The target is thioredoxin from Eubacteriaceae.

Target sequence: MKQFRDISDIKEAICQDNFFILVFSSSNCNVCISVKENIQHLLNKYPYLNFYQVPIDELPAASGDFLVFTVPTVALFHQGKEVYRASRFIPFKELEDKILFYNENL

Starting nanobody binder, numbered sequentially along its chain: QVQLQESGGGLVQAGGSLRLSCAASGNIVSISDMGWYRQAPGKEREFVAAILVDGDTIYADSVKGRFTISRDNAKNTVYLQMNSLKPEDTAVYYCASTSPQYWGQGTQVTVSS

Computed backbone of the complex, before any changes:
Amino acid sequence: MKQFRDISDIKEAICQDNFFILVFSSSNCNVCISVKENIQHLLNKYPYLNFYQVPIDELPAASGDFLVFTVPTVALFHQGKEVYRASRFIPFKELEDKILFYNENL
Amino acid sequence: QVQLQESGGGLVQAGGSLRLSCAASGNIVSISDMGWYRQAPGKEREFVAAILVDGDTIYADSVKGRFTISRDNAKNTVYLQMNSLKPEDTAVYYCASTSPQYWGQGTQVTVSS
């Protein structure tokens, strides 16, 4: 799972990748650990789905650029557009339903 | 398209209070997380406060205990009550929504010593 350390790299990935997830996290977030583990399970099921970490504590400007108020925040992107978002308590069944829906439209 | 319009800014002495309003032109306040950011000249935009769809609130450490975010879903409006204002609170304050993402035009808050 690639970790972004520069806002410009996030923006470049959004422009170049047609189907991916951003996970906004911080180093002091224990819930973020379990969220990343659950998303790793999804990556094993959907091998063409790319998954990227955004460490908000290292990149605080990302809060304003992506409107991230709290961590963890998970955002699904399809063809450059954010199509799903959840924060704090991630409903992984709902996230997977969205992955399946947009996977049919790759 | 939803428009967000901030109001209630102005000039106030240190220790004073202001209440900011963010009126939305569409039904967004009850279905989106809503937040306030601020930006002082020459600085990056800074998170201030948010109210989540479920009603939970989040504050930057610099404003905890002084600022209160609230909403009125029937009026489609979000509020920021700012008490015990300091000169370092001087900034343009922006309202924002997350789903979909909209930004207001901003309202100036100036705190004189």

All structures here are computed models of the complex, and all binding outcomes are predictions rather than measurements.

The first variant carries Ile58Asn in CDR2, where the binder's isoleucine rests against target Phe69 and Thr70. This variant is predicted to bind more tightly than the starting design and becomes the incumbent, the design on which further mutations are made. Asn58 hydrogen-bonds to the backbone of Phe69, while binder Ala96 loses its packing against target Leu67. A polar amide probably suits this exposed backbone better than a hydrocarbon does.

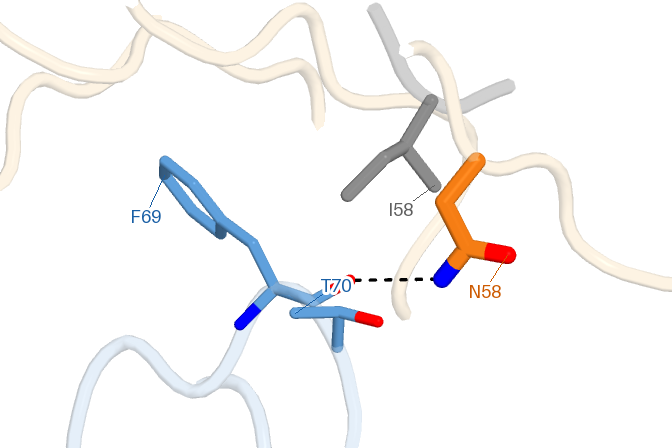
Ile58Asn beside target Phe69 and Thr70, with the old side chain gray, the new one orange and target residues blue. These views use one predicted model apiece and draw its polar contacts as dashes; a bond that most other predictions lack is treated as absent in the text.

Gly35Val and Asp54Glu come together. Binder Gly35, in CDR1, only grazes target Phe69, while Asp54, in CDR2, forms a salt bridge with target Arg88. As a result of the pair, predicted affinity falls sharply. The model cannot place the binder reliably, so there are no new contacts to read, though valine may need room that glycine does not.

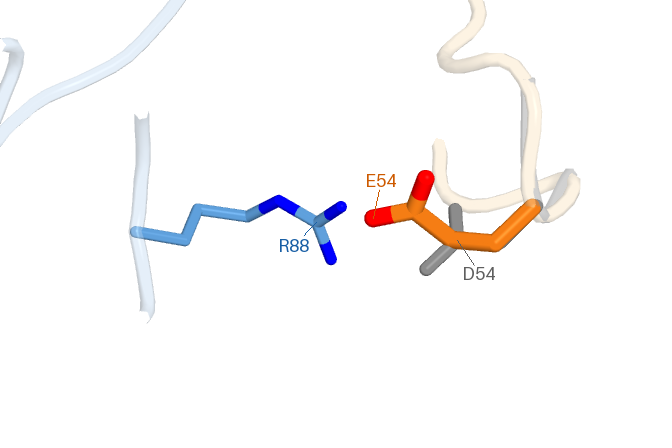
Asp54Glu near target Arg88, with the variant laid onto the incumbent's pose.

The next variant combines Asp33Asn in CDR1 with Ser97Thr in CDR3. Binder Asp33 lies against target Phe69, and Ser97 just brushes target Leu67. In terms of predicted binding, the pair makes the binder far inferior to the incumbent. No dependable complex emerges, leaving it unclear why two such conservative mutations cost so much.

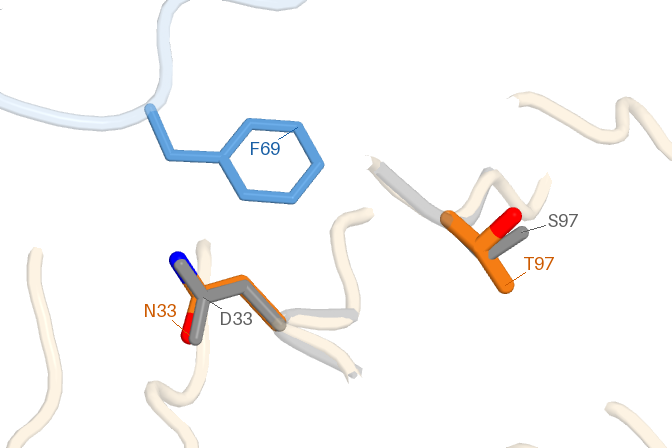
Asp33Asn and Ser97Thr superposed on the incumbent's pose, with target Phe69.

Ala50Thr and Leu52Trp both alter CDR2, where Ala50 touches target Phe69 and Leu52 touches target Phe69 and Arg88. Modelled binding after these mutations is much weaker. Thr50 still meets Phe69, but Trp52 leaves it, lying against target Thr70 and Arg88 and hydrogen-bonding to target Ser87. Binder Tyr37 gains a hydrogen bond to the backbone of target Val68. A disturbed fit around Phe69 may outweigh these additions.

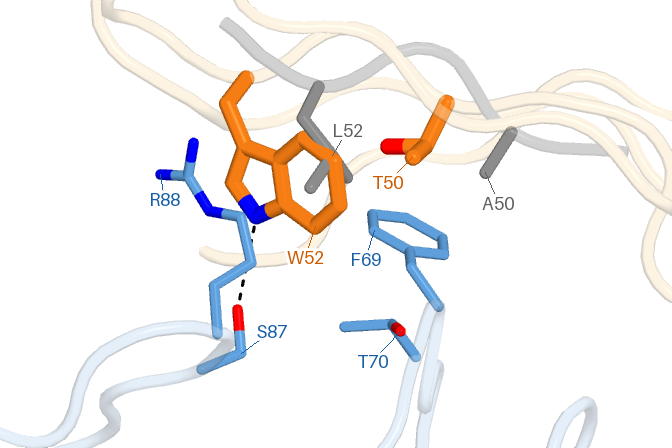
Ala50Thr and Leu52Trp among target Phe69, Thr70, Ser87 and Arg88.

Ser97Tyr replaces the CDR3 serine that skims target Leu67. Once it is made, the binder is expected to grip the target more loosely than the incumbent does. Tyr97 still hardly reaches Leu67, although binder Ala96 regains its packing there and binder Gln101 hydrogen-bonds to the backbone of target Phe66. These contacts do not explain the loss.

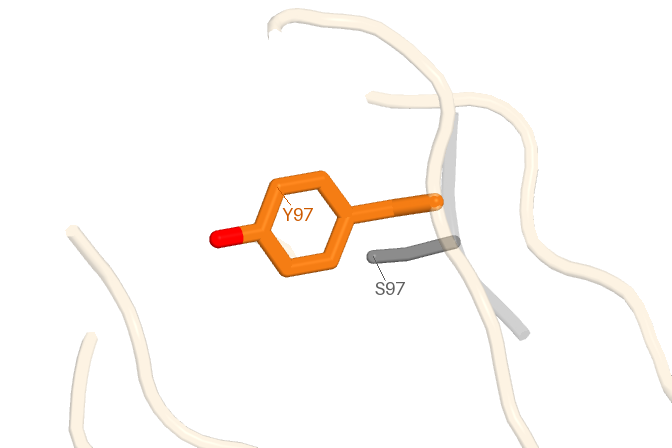
Ser97Tyr, with no target residue close enough to draw.

Ala50Trp and Asp54Trp put tryptophans into CDR2, replacing the alanine against target Phe69 and the aspartate paired with target Arg88. This variant is predicted to bind far less tightly than the incumbent. Its position on the target is uncertain. Crowding at Phe69 and loss of the charge pair are both plausible causes.

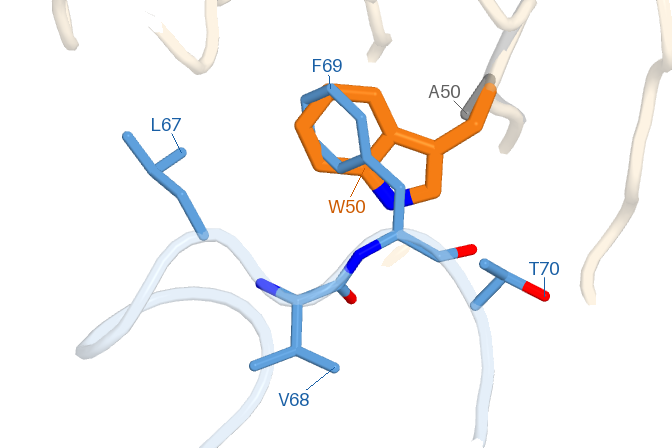
Ala50Trp laid onto the incumbent's pose, beside target Leu67, Val68, Phe69 and Thr70.

Asp54Glu now appears alone, lengthening the binder's salt-bridge partner for target Arg88 by one methylene. As a result, computed affinity decreases. Glu54 keeps the negative charge but makes no lasting contact with the target, which suggests that the bridge depends on side-chain length as well as charge.

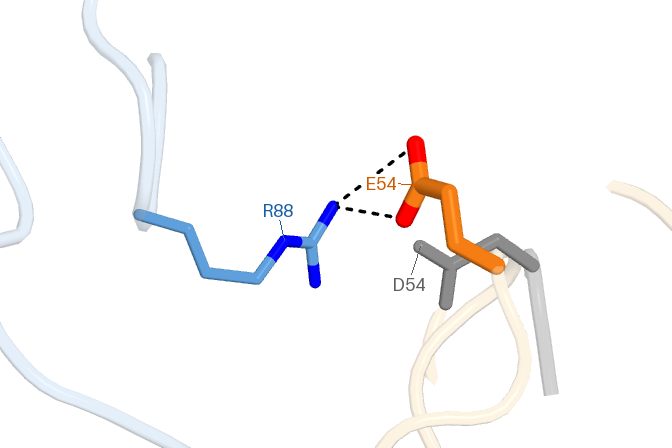
Asp54Glu and target Arg88.

Leu52Trp is next paired with Thr98Asp in CDR3. Binder Leu52 lies against target Phe69 and Arg88, and Thr98 against Phe69. For binding the target, the prediction rates this variant superior to the incumbent, and both mutations are carried forward. Asp98 stays on Phe69. Trp52 now keeps Phe69 too, while covering target Thr70 and Arg88 and hydrogen-bonding to target Ser87. The broad indole plausibly helps, and the earlier loss may have come from Ala50Thr, but none of these mutations is tested alone.

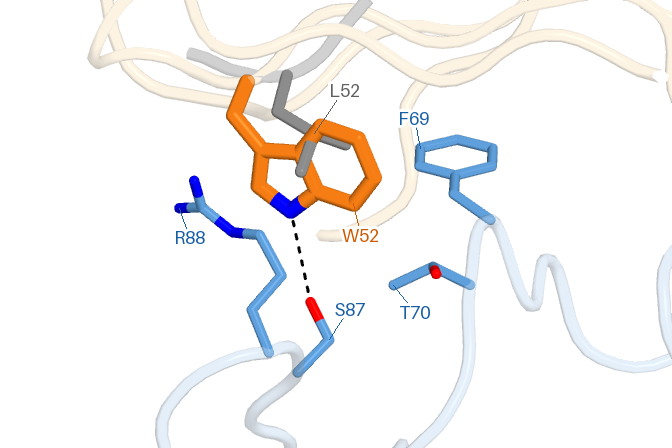
Leu52Trp with target Phe69, Thr70, Ser87 and Arg88.

Gly35Trp and Ser97Trp enlarge two small binder residues that lightly touch target Phe69 and Leu67, respectively. Predicted binding afterward is much weaker, and the model finds no convincing arrangement of the two proteins. Light contact need not mean free space, since a large ring could collide with the target or with the binder itself.

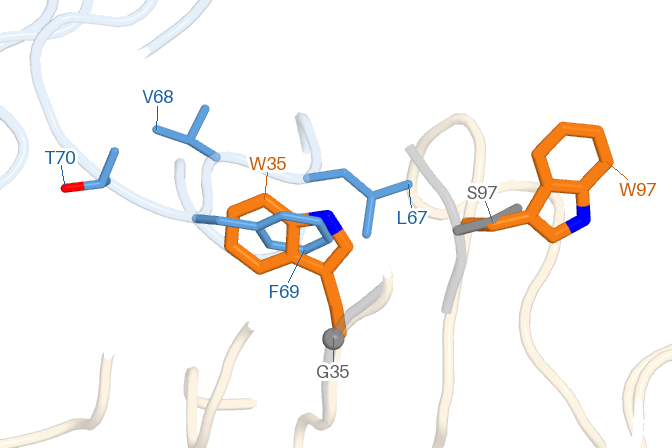
Gly35Trp and Ser97Trp superposed on the incumbent's pose, with target Leu67, Val68, Phe69 and Thr70.

Asp33Asn and Asp56Tyr remove two negative charges from the binder. Asp33 rests on target Phe69, and Asp56, in CDR2, forms a salt bridge with target Arg88. With both made, the binder is expected to grip more tightly, and this variant becomes the incumbent. Asn33 remains on Phe69, while Tyr56 lies against Arg88, which still has binder Asp54 as a charge partner. An aromatic ring can suit arginine's flat cationic group, and a neutral amide may be easier to bury beside phenylalanine, so either mutation could contribute.

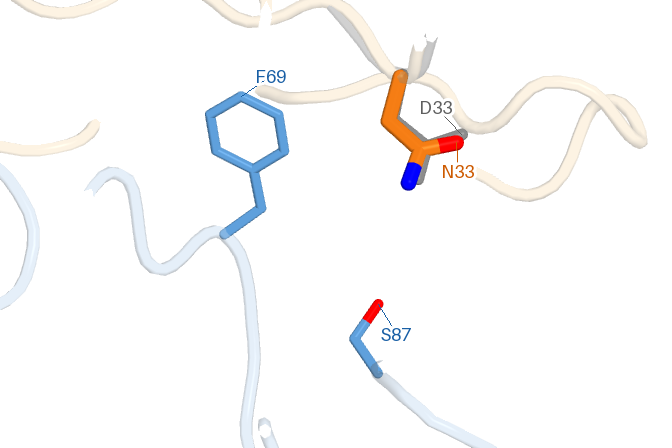
Asp33Asn near target Phe69 and Ser87.

Ser30Ile changes a CDR1 residue with no persistent target contact, and Ser99Asn changes a CDR3 residue that grazes target Arg85. The variant is predicted to bind about as tightly as the incumbent, which stays in place. Ile30 finds no steady partner and Asn99 still only grazes Arg85, consistent with both lying outside the core of the interface.

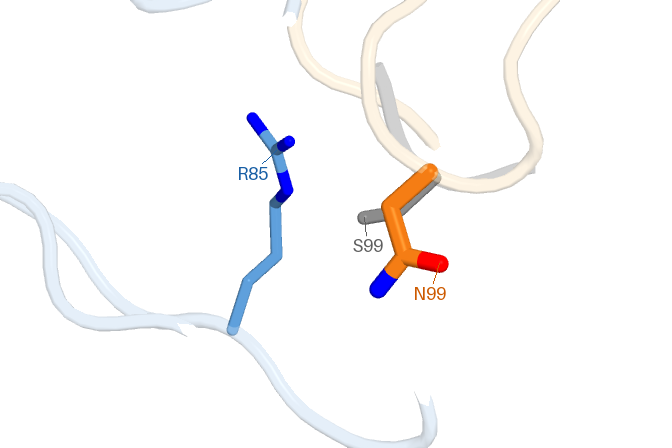
Ser99Asn beside target Arg85.

Asn33Ser and Ala50Pro alter two binder residues that sit against target Phe69. As a result, modelled affinity drops steeply, and no trustworthy complex is obtained. Serine may cover the ring less well, or proline, which lacks a backbone NH, may distort the strand beneath it.

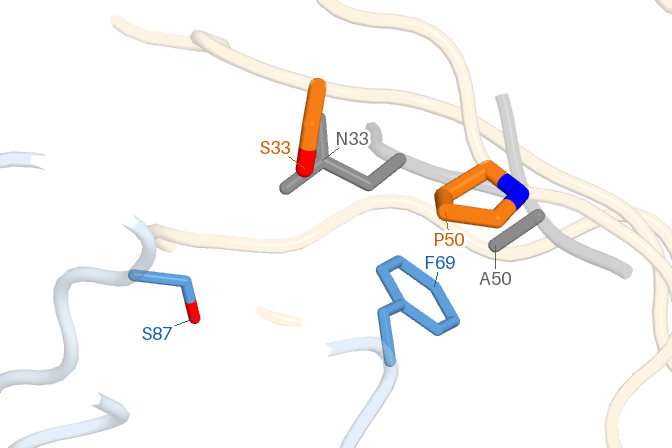
Asn33Ser and Ala50Pro with target Phe69 and Ser87.

Tyr56Glu replaces the binder's ring against target Arg88, while Ser97Trp replaces the serine at the edge of target Leu67. In predicted binding, this variant is far inferior to the incumbent. Glutamate could in principle pair with arginine, but the binder's placement is too uncertain to tell. Losing the ring and adding bulk at position 97 are both possible causes.

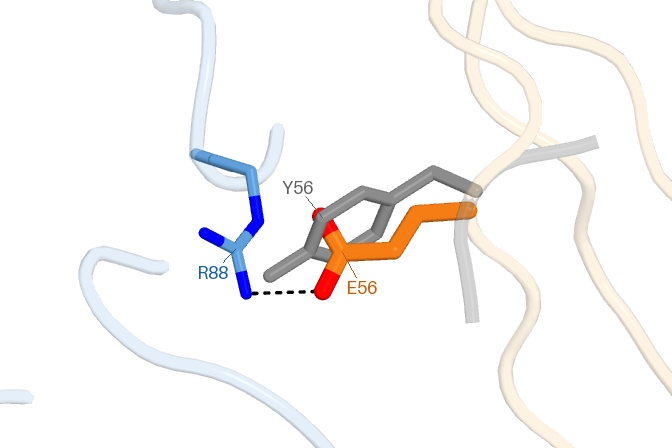
Tyr56Glu and target Arg88.

Ser99Asn is then made by itself, at the CDR3 position that brushes target Arg85. Computed binding after this mutation is about the same, and it is not kept. Asn99 holds no steady contact with the target, suggesting that the light touch on Arg85 matters little.

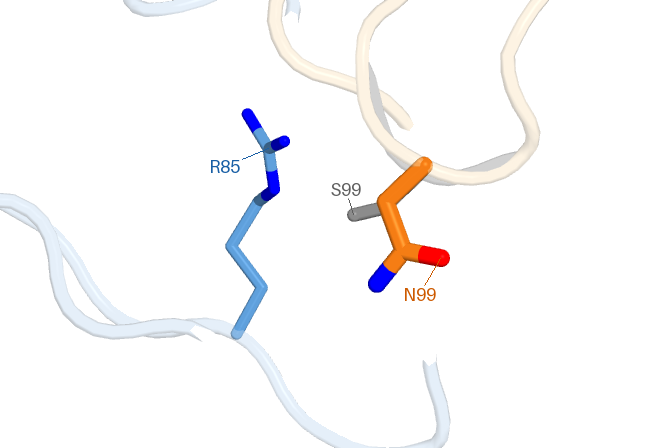
Ser99Asn as a single mutation, with target Arg85.

Asn58Ser shortens the binder residue that hydrogen-bonds to the backbone of target Phe69, and Ala96Tyr enlarges a CDR3 residue that scarcely meets target Leu67 and Phe69. Once they are made, the binder is expected to hold the target far more loosely than the incumbent does. The model settles on no clear binding mode. Serine may fall short of the backbone, or tyrosine may crowd the target loop.

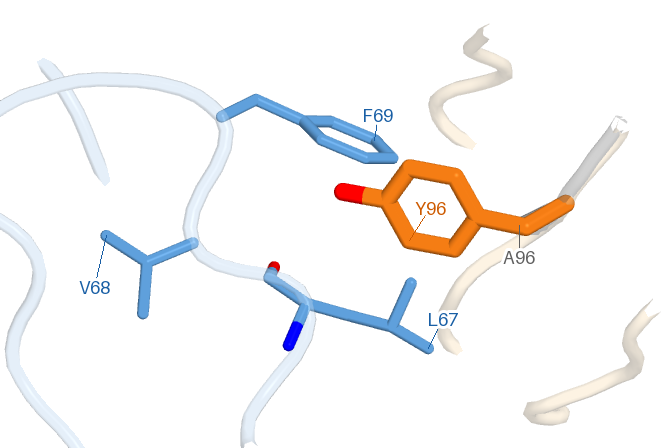
Ala96Tyr laid onto the incumbent's pose, near target Leu67, Val68 and Phe69.

Ser97Ile puts a branched hydrocarbon in place of the binder serine that skims target Leu67. This variant is predicted to bind far less tightly than the incumbent. Ile97 touches Leu67 just as lightly, so the contacts offer no explanation. Since tyrosine also does poorly here, serine may matter for the shape of CDR3.

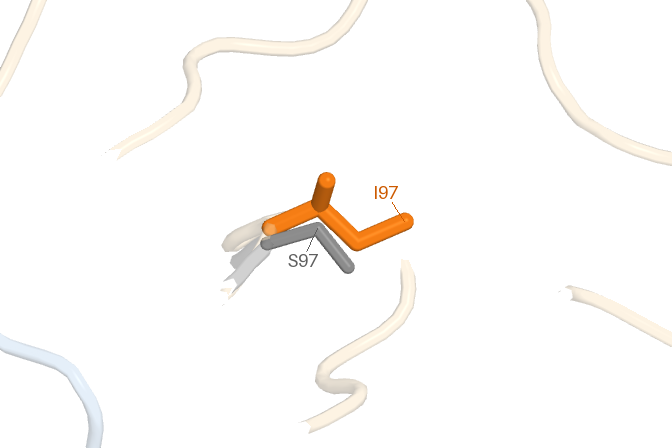
Ser97Ile, with no target residue within drawing distance.

Asn33Arg and Ser97Pro replace the binder's amide on target Phe69 and its serine near target Leu67. As a result, predicted affinity decreases greatly, and the binder has no well-defined position. A long, charged side chain may fit poorly beside Phe69, and proline may bend CDR3, but their effects cannot be separated.

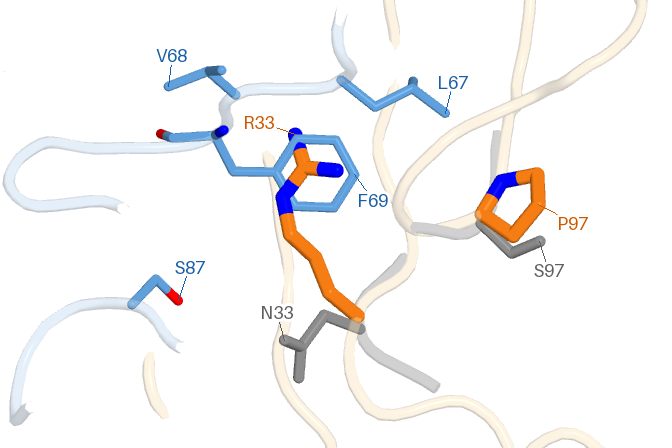
Asn33Arg and Ser97Pro superposed on the incumbent's pose, with target Leu67, Val68, Phe69 and Ser87.

Met34Leu in CDR1 comes with Ala96Ile in CDR3. Both original residues graze target Phe69, and Ala96 also grazes target Leu67. In terms of modelled binding, the pair leaves the binder far inferior to the incumbent. Leu34 stays marginal, Ile96 presses on Leu67, and binder framework residue Glu44 gains contact with target Ala61. The added contacts do not account for the loss, which may reflect a shifted binder or strained internal packing.

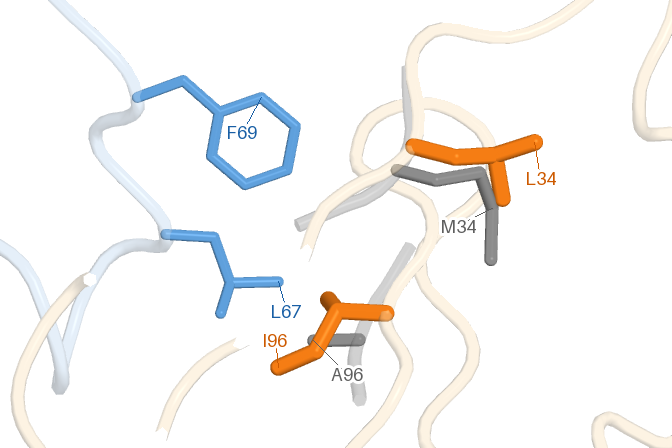
Met34Leu and Ala96Ile with target Leu67 and Phe69.

The best design overall carries Asp33Asn, Leu52Trp, Asp56Tyr, Ile58Asn and Thr98Asp. It is predicted to bind far better than the starting design, and its interface is modelled with confidence.

Final sequence: QVQLQESGGGLVQAGGSLRLSCAASGNIVSISNMGWYRQAPGKEREFVAAIWVDGYTNYADSVKGRFTISRDNAKNTVYLQMNSLKPEDTAVYYCASDSPQYWGQGTQVTVSS

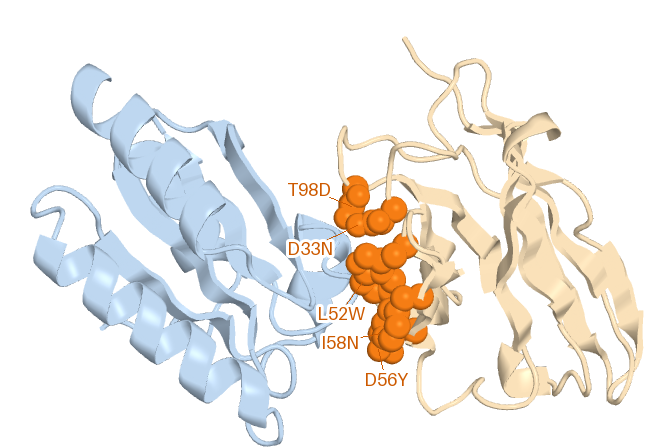
The whole final complex, with the target pale blue, the binder pale orange and side chains that differ from the start as orange spheres.

The predictions favor a binder that encloses the target loop from Leu67 to Thr70, especially Phe69. Binder Asn33, Tyr37, Phe47, Ala50, Trp52 and Asp98 surround that ring, while Tyr37, Gln101 and Trp103 cover target Leu67. Polar groups meet the target's backbone: binder Asn58 at Phe69, and binder Tyr37 at Ser63 and Val68. The framework aromatics and Gln101 are never mutated, so their value is inferred from contacts alone.

Around target Arg88, the favored arrangement is a short acid at binder position 54 with aromatic rings at 52 and 56. Single mutations support Asn58 and Asp54, whereas the residues adopted at 33, 52, 56 and 98 are supported only in pairs.

The predictions argue against lengthening Asp54 or replacing Ser97. They also favor keeping binder Gly35, Ala50 and Ala96 small, although that evidence comes entirely from double mutations. The changes tried at binder positions 30 and 99 make little difference.